# Tuning a nanobody against a Rhodovarius monooxygenase

A phenylalanine on a β-strand was the landmark of this site, which also took in two helical stretches and a loop carrying an aspartate. The target was an antibiotic biosynthesis monooxygenase from Rhodovarius, possibly one domain of it. All structures and binding outcomes here came from computation, and none was checked by experiment.

Target sequence: MPVLVLVELRLKPTKRQEIMASVPAFEAATRQEAGCLAFDVMYSSTDVDLMCSVGRWKDRMSAQAHQEADHTVAMIDVALEHGTDAPRFTVVDVG

Starting nanobody: DVQLQASGGGSVQAGGSLRLSCVASQNFKKAFIVGWYRQVPGSQRERVALIYGGKPYLAGSVEGRFTISRDNAKNSIYLQMNNLKPEDSAVYYCRALTFEDYWGQGTQVTVSS

Folding the sequences together gives this model.
């Protein structure tokens, strides 16, 4: 059963540019993952610190594997090292 | 669902130690991020320590004094708190983040000068 995964991450102002600069490479790596049907990072038009990703995955297993992938861990490591909180997840089965 | 039960809080004098424990009911191994937060009345919960990708992330104010650990066999998260200070007084909450977000009920830590 395909799933849609929304991830919300509130960026610290001091790390915003570093994280945003890594996004194109992160997107490219994510789109190469098994089971990734679509993946895009988006930003709120009114809240400069809110970064979101929307991914469509073949199944929950593929979405789970993405959270453990090296490029995802590296992205989240930068966010967490200096006090950015954990991301928030919303998952919807789509079919 | 994951249900988290926190324990190990109490009263201690400054310089003392406490060990907090948090036991999960099920699905603990699916959690991407586990950790501890704390809250004083009138403030938002703040991050104390997390584990992600096997790596600990500690708040600067507790680095060198607190240690977080995860035991998947016991479905447990621990927070060893050494050299406690009055500013560490708070309700401590454990958290497990799968695609769902789960919180323990809290355990009070009180550090007197």

Numbering runs sequentially along each chain, not by an antibody scheme. Replacements always refer to the nanobody.

At the start, the nanobody's Phe99 in CDR3 lay among target residues Val5, Ala63, Gln64, Gln67, Phe89 and Val91. In CDR2, Tyr52, Lys55 and Tyr57 faced the target helix bearing Val73, Asp77 and Glu81. Framework residues Tyr37 and Arg47 met the loop around the target's Asp85.

## Lys30Thr/Thr98Gln

Lys30Thr/Thr98Gln seemed to hurt predicted binding badly. Lys30 in CDR1 had only grazed the target's Gln64, and Thr98 in CDR3 its Phe89. The variant could not be placed reliably on the target, and such faint contacts do not explain why.

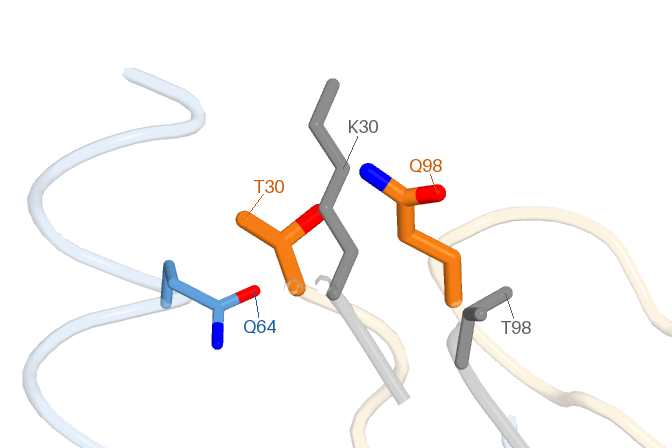
Lys30Thr/Thr98Gln near Gln64, with old side chains in gray, new ones in orange and target residues in blue. In every panel, a dashed line is a polar contact in that particular model; the description keeps to bonds found in a majority of the models.

## Phe32Asn/Phe99Leu

Applied to the starting design, Phe32Asn/Phe99Leu strongly disfavored binding in the model. Phe32 in CDR1 had rested against the target's Gln64, Gln67 and Phe89, whereas Asn32 kept only Gln67. Leu99 reached just Ala63 and Phe89. Removing both aromatic rings probably left this largely nonpolar patch poorly covered.

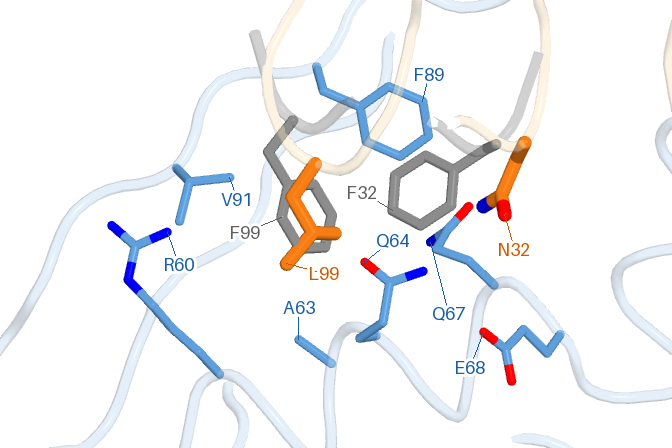
Phe32Asn/Phe99Leu with target residues including Gln64, Gln67 and Phe89.

## Phe32Leu/Tyr52His

By the model's reckoning, Phe32Leu/Tyr52His was about as good a binder as the starting design, and it was not kept. Leu32 retained the target's Gln67 and Phe89. His52 lay against Val73, Ile76 and Leu80 as tyrosine had, but hydrogen-bonded to Asp77 instead of the Gln67 backbone. The nanobody's Lys55 and Arg95 lost their salt bridges, so gains and losses may have cancelled.

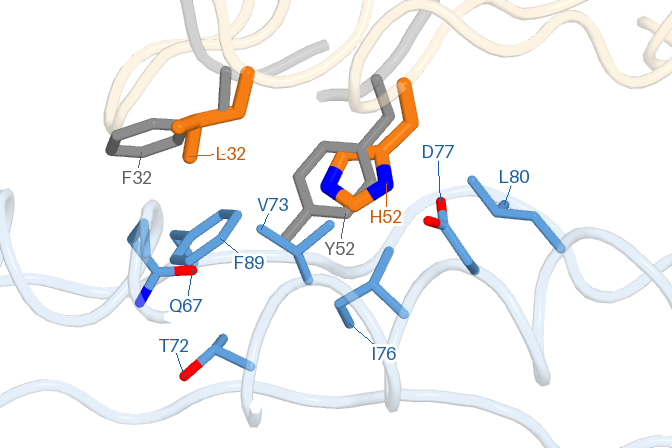
Phe32Leu/Tyr52His with target residues including Val73, Asp77 and Phe89.

## Ile33Val/Tyr57Met/Leu97Trp

Ile33Val/Tyr57Met/Leu97Trp yielded a binder predicted to grip far less firmly. The shorter Val33 in CDR1 lost the target's Ala86. Met57 touched Ile76 and Asp77, giving up tyrosine's hydrogen bond to Asp77 and its contact with Leu80 and Glu81. Trp97 in CDR3 reached only Phe89, as leucine had. The nanobody's Tyr37 also let go of Asp85, so lost polar anchors were a plausible cause.

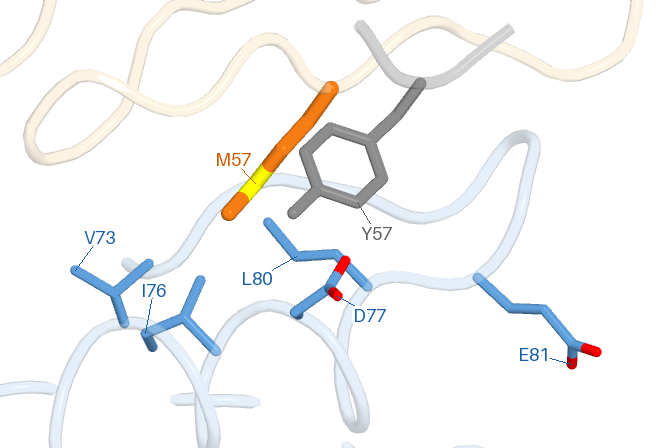
Tyr57Met beside the target's Ile76, Asp77, Leu80 and Glu81.

## Tyr52His/Leu97Ile

Following Tyr52His/Leu97Ile, the nanobody was expected to bind more tightly, and this became the best design so far. His52 again hydrogen-bonded to the target's Asp77, while Ile97 kept Phe89. CDR1 rearranged its contacts: Phe32 lost its partners, but Lys30 formed a salt bridge with Asp70, Ala31 met Gln67 and Ile33 met Ile76. Since His52 had also appeared in a neutral variant, it could not take sole credit.

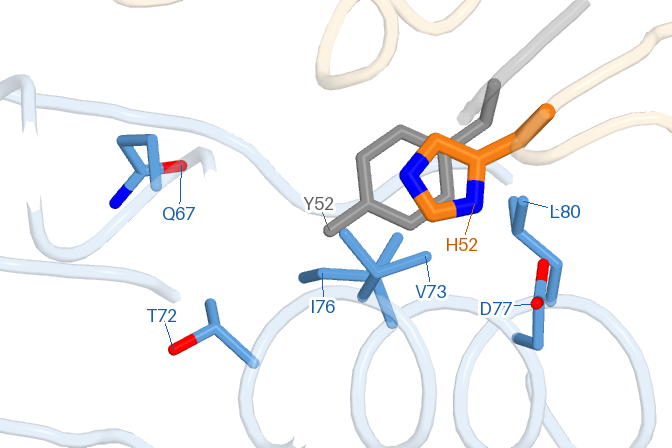
Tyr52His with the target's Val73, Ile76, Asp77 and Leu80.

## His52Thr/Lys55His

When introduced into this design, His52Thr/Lys55His severely impaired predicted binding. No dependable binding arrangement emerged. Threonine was probably too short to cover the target's Val73, Ile76 and Leu80 as the ring had. Lys55 had only brushed Asp77, though histidine also removed a positive charge near an acidic surface.

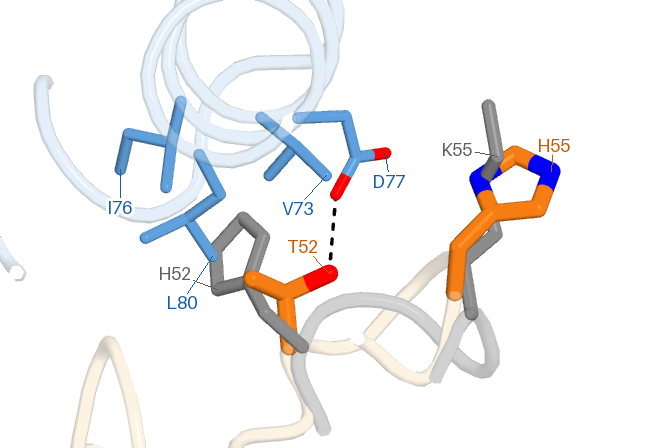
His52Thr/Lys55His near the target's Val73, Ile76, Asp77 and Leu80.

## Ala31His/Leu50Trp/Phe99Ser

Ala31His/Leu50Trp/Phe99Ser appeared to hurt binding in the prediction. His31 stayed against the target's Gln67 and Glu68 but lacked alanine's backbone hydrogen bond to Glu68. Trp50 in CDR2 settled against Leu80, Asp85 and Ala86, where leucine had made little contact. Tiny Ser99 only skimmed the patch phenylalanine had filled, which may have outweighed that added contact.

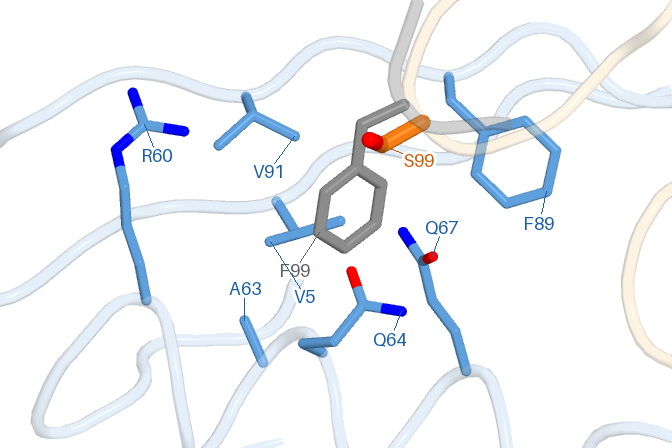
Phe99Ser with target residues including Ala63, Gln67, Phe89 and Val91.

## Ala31Val/Leu50Glu

Applied to the best design so far, Ala31Val/Leu50Glu heavily disfavored modelled binding. Val31 lost the target's Gln67 and Glu68, and the Lys30 bridge to Asp70 disappeared, although Phe32 regained its old partners. Glu50 remained only loosely near Leu80 and Ala86. Its negative charge probably suited neither those nonpolar residues nor nearby Asp85.

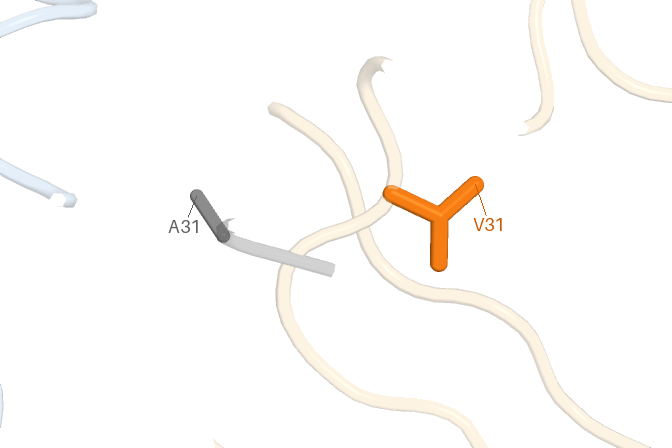
Ala31Val with the old binder laid onto the new pose, and no target residue close enough to draw.

## Leu50Trp/Thr98Leu

The model rated Leu50Trp/Thr98Leu a much weaker binder than the best design so far. Trp50 again covered the target's Leu80, Asp85 and Ala86, while Leu98 met Gln64 and Gln67 where threonine had grazed Phe89. Both replacements added contact, so the contacts leave this loss unexplained.

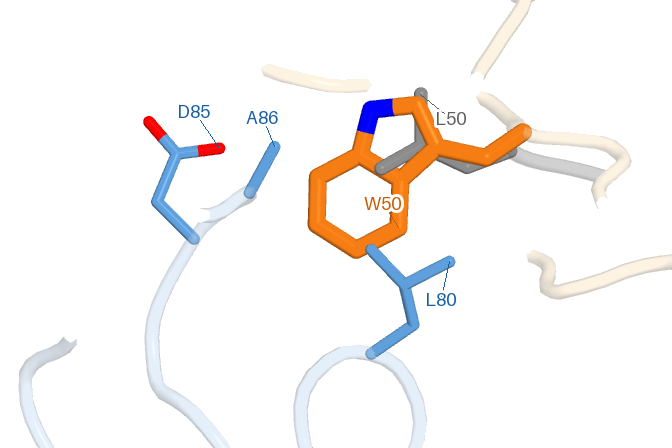
Leu50Trp against the target's Leu80, Asp85 and Ala86.

## Ile97Thr/Thr98Asn

Ile97Thr/Thr98Asn gave a binder computed to hold the target more firmly, and both replacements were carried forward. Thr97 left the target's Phe89 and only brushed Ala86, while Asn98 took over the Phe89 contact. The nanobody's Lys29, Ile33 and Arg47 gained contact with Glu68, Ala86 and Asp85, respectively, though Tyr57 lost a hydrogen bond to the Asp77 backbone. The polar pair may have let the surrounding residues seat better.

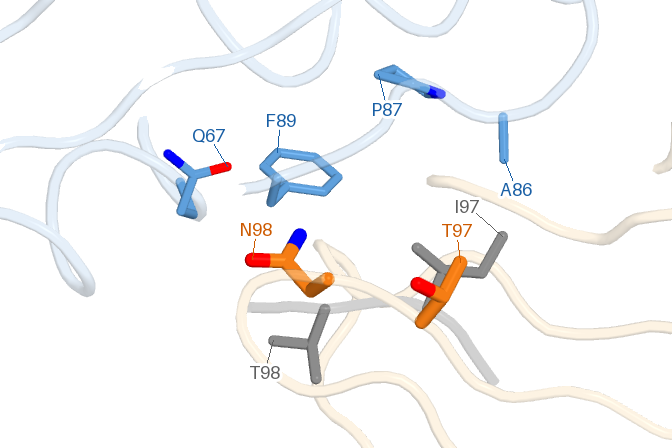
Ile97Thr/Thr98Asn near the target's Gln67, Ala86, Pro87 and Phe89.

## Ala31Phe/Gly53Arg

After Ala31Phe/Gly53Arg, the nanobody was predicted to bind far less tightly. Arg53 in CDR2 formed a salt bridge with the target's Glu68 and touched Val73, which glycine had hardly reached. However, Phe31 lost Gln67 and Glu68, and neighboring Lys29 and Lys30 lost contacts too. The new bridge apparently could not make up for a displaced CDR1.

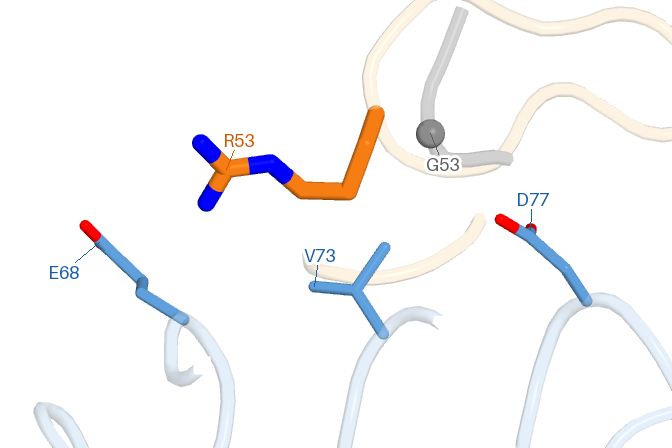
Gly53Arg with the target's Glu68, Val73 and Asp77.

## Lys29Arg/His52Tyr/Gly53Asn

Introducing Lys29Arg/His52Tyr/Gly53Asn improved predicted binding, making this the best design so far. Arg29 in CDR1 only skimmed the target's Gln64 and Glu68, where lysine had rested on Glu68. The restored Tyr52 covered Val73, Ile76 and Leu80 without histidine's bond to Asp77. Asn53 added contact with Val73, and Lys55 regained its salt bridge to Glu81. These CDR2 gains may have outweighed CDR1's lost bonds to Glu68 and Asp70.

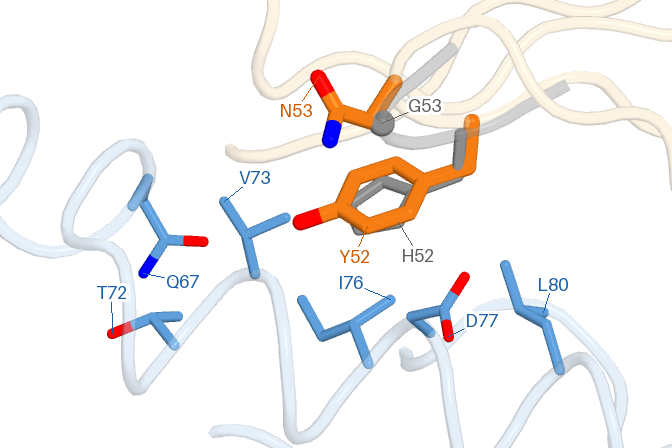
His52Tyr/Gly53Asn with the target's Val73, Ile76, Asp77 and Leu80.

## Leu50Lys/Tyr52Leu/Asn98Phe

Leu50Lys/Tyr52Leu/Asn98Phe looked very damaging to predicted binding. The model found no trustworthy placement. Lys50 brought charge toward the target's nonpolar Leu80 and Ala86, Leu52 removed the ring from the helix, and Phe98 could not make the hydrogen bond Asn98 had by then formed with Gln67. Any of these could have contributed.

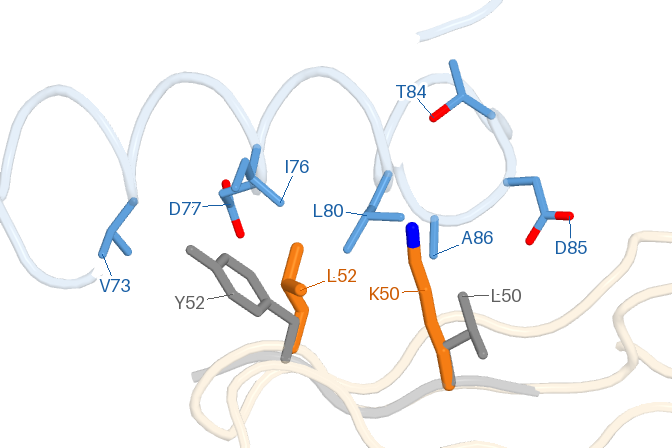
Leu50Lys/Tyr52Leu laid onto the earlier design's pose, near the target's Ile76, Leu80 and Ala86.

## Ala31Lys/Lys55Glu

Ala31Lys/Lys55Glu sharply disfavored computed binding relative to the best design so far. Lys31 touched the target's Val73 instead of Gln67, and Asn98 lost its bond to Gln67. Glu55 gave up the Glu81 salt bridge and found no steady partner, consistent with repulsion from Asp77 and Glu81.

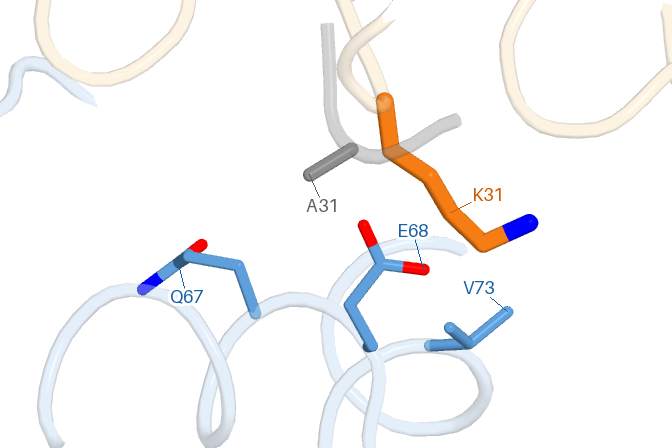
Ala31Lys with the target's Gln67, Glu68 and Val73.

## Tyr52Phe/Phe99His

In the model's estimate, Tyr52Phe/Phe99His was a far weaker binder. Its position on the target was left uncertain. Phe52 kept a ring but dropped the hydroxyl, while His99 offered a smaller, more polar ring that probably suited the target's Val5, Phe89 and Val91 poorly.

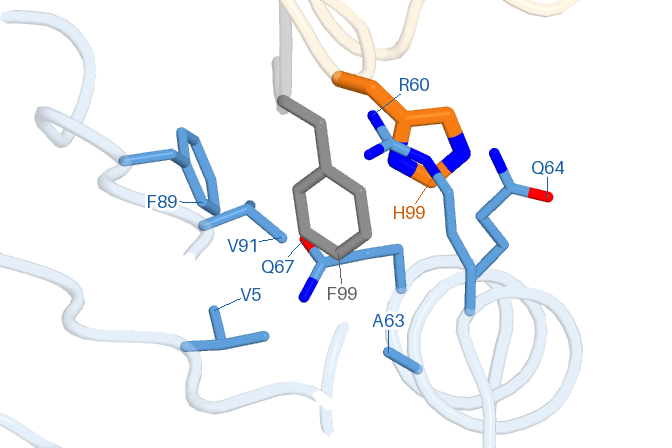
Phe99His laid onto the earlier design's pose, near the target's Val5, Phe89 and Val91.

## Ile33Thr/Tyr52Phe/Phe99Leu

Ile33Thr/Tyr52Phe/Phe99Leu produced a binder with a much looser predicted grip. Thr33 still touched the target's Ala86, Phe52 kept tyrosine's partners, and Leu99 lost only Val5. Such modest contact changes hardly explain the drop, although the smaller side chains may have fitted less snugly.

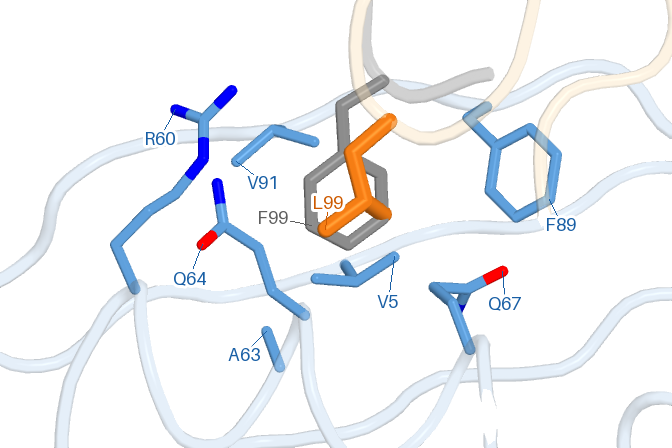
Phe99Leu with target residues including Val5, Ala63, Phe89 and Val91.

## Lys30Gln/Arg95Thr

With Lys30Gln/Arg95Thr, the nanobody was expected to bind much less tightly. Lys30 had only brushed the target's Glu68 and Val73, and Arg95 in CDR3 its Asp85 and Ala86. Gln30 grazed Gln64, and Thr95 had no stable contact. The whole nanobody shifted, separating Ala31 from Gln67 and Tyr37 from Asp85. The lost positive charges may have helped orient it on this acidic surface.

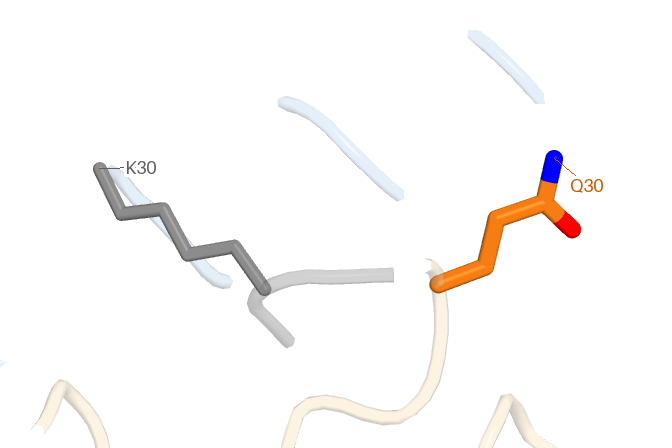
Lys30Gln with the old binder laid onto the new pose, and no target residue near enough to show.

## The resulting design

The best design overall carried Lys29Arg/Gly53Asn/Leu97Thr/Thr98Asn relative to the start. It was predicted to bind far better than the starting nanobody, with a confidently modelled interface.

Final sequence: DVQLQASGGGSVQAGGSLRLSCVASQNFRKAFIVGWYRQVPGSQRERVALIYNGKPYLAGSVEGRFTISRDNAKNSIYLQMNNLKPEDSAVYYCRATNFEDYWGQGTQVTVSS

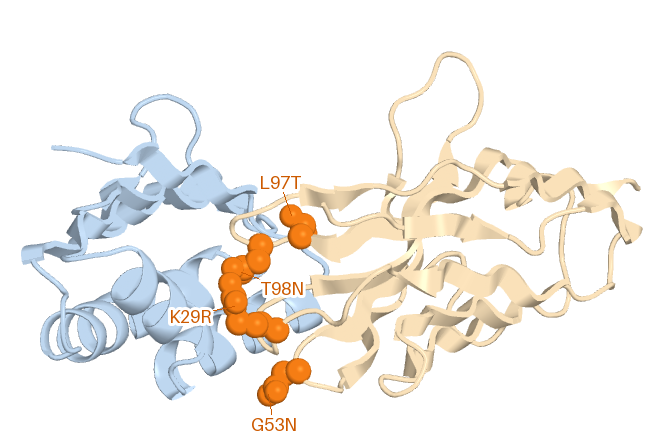
The final complex, with the target in pale blue, the binder in pale orange and side chains that differ from the start as orange spheres.

## What this target wanted from a binder

No replacement was tested alone, so these preferences are inferences. The predictions favored phenylalanine at binder position 99, covering the target's Phe89, Val91 and Val5. At 52 they favored a ring with a polar group, tyrosine or histidine, over Val73, Ile76 and Leu80. Ala31 suited the spot beside Gln67, and Ile33 the one beside Ala86.

Around these, the favored polar contacts joined binder Tyr37 to target Asp85, Arg47 to the Gly83 backbone, Lys55 to Glu81, Tyr57 to Asp77, Asn98 to Gln67 and Glu100 to Arg60. Modest polar side chains at 53, 97 and 98 accompanied predicted gains.

The predictions argued against shrinking Phe99, enlarging Ala31, replacing Leu50 with bulk or charge, and removing positive charge at 30, 55 or 95. Extra contact alone did not reliably improve predicted binding.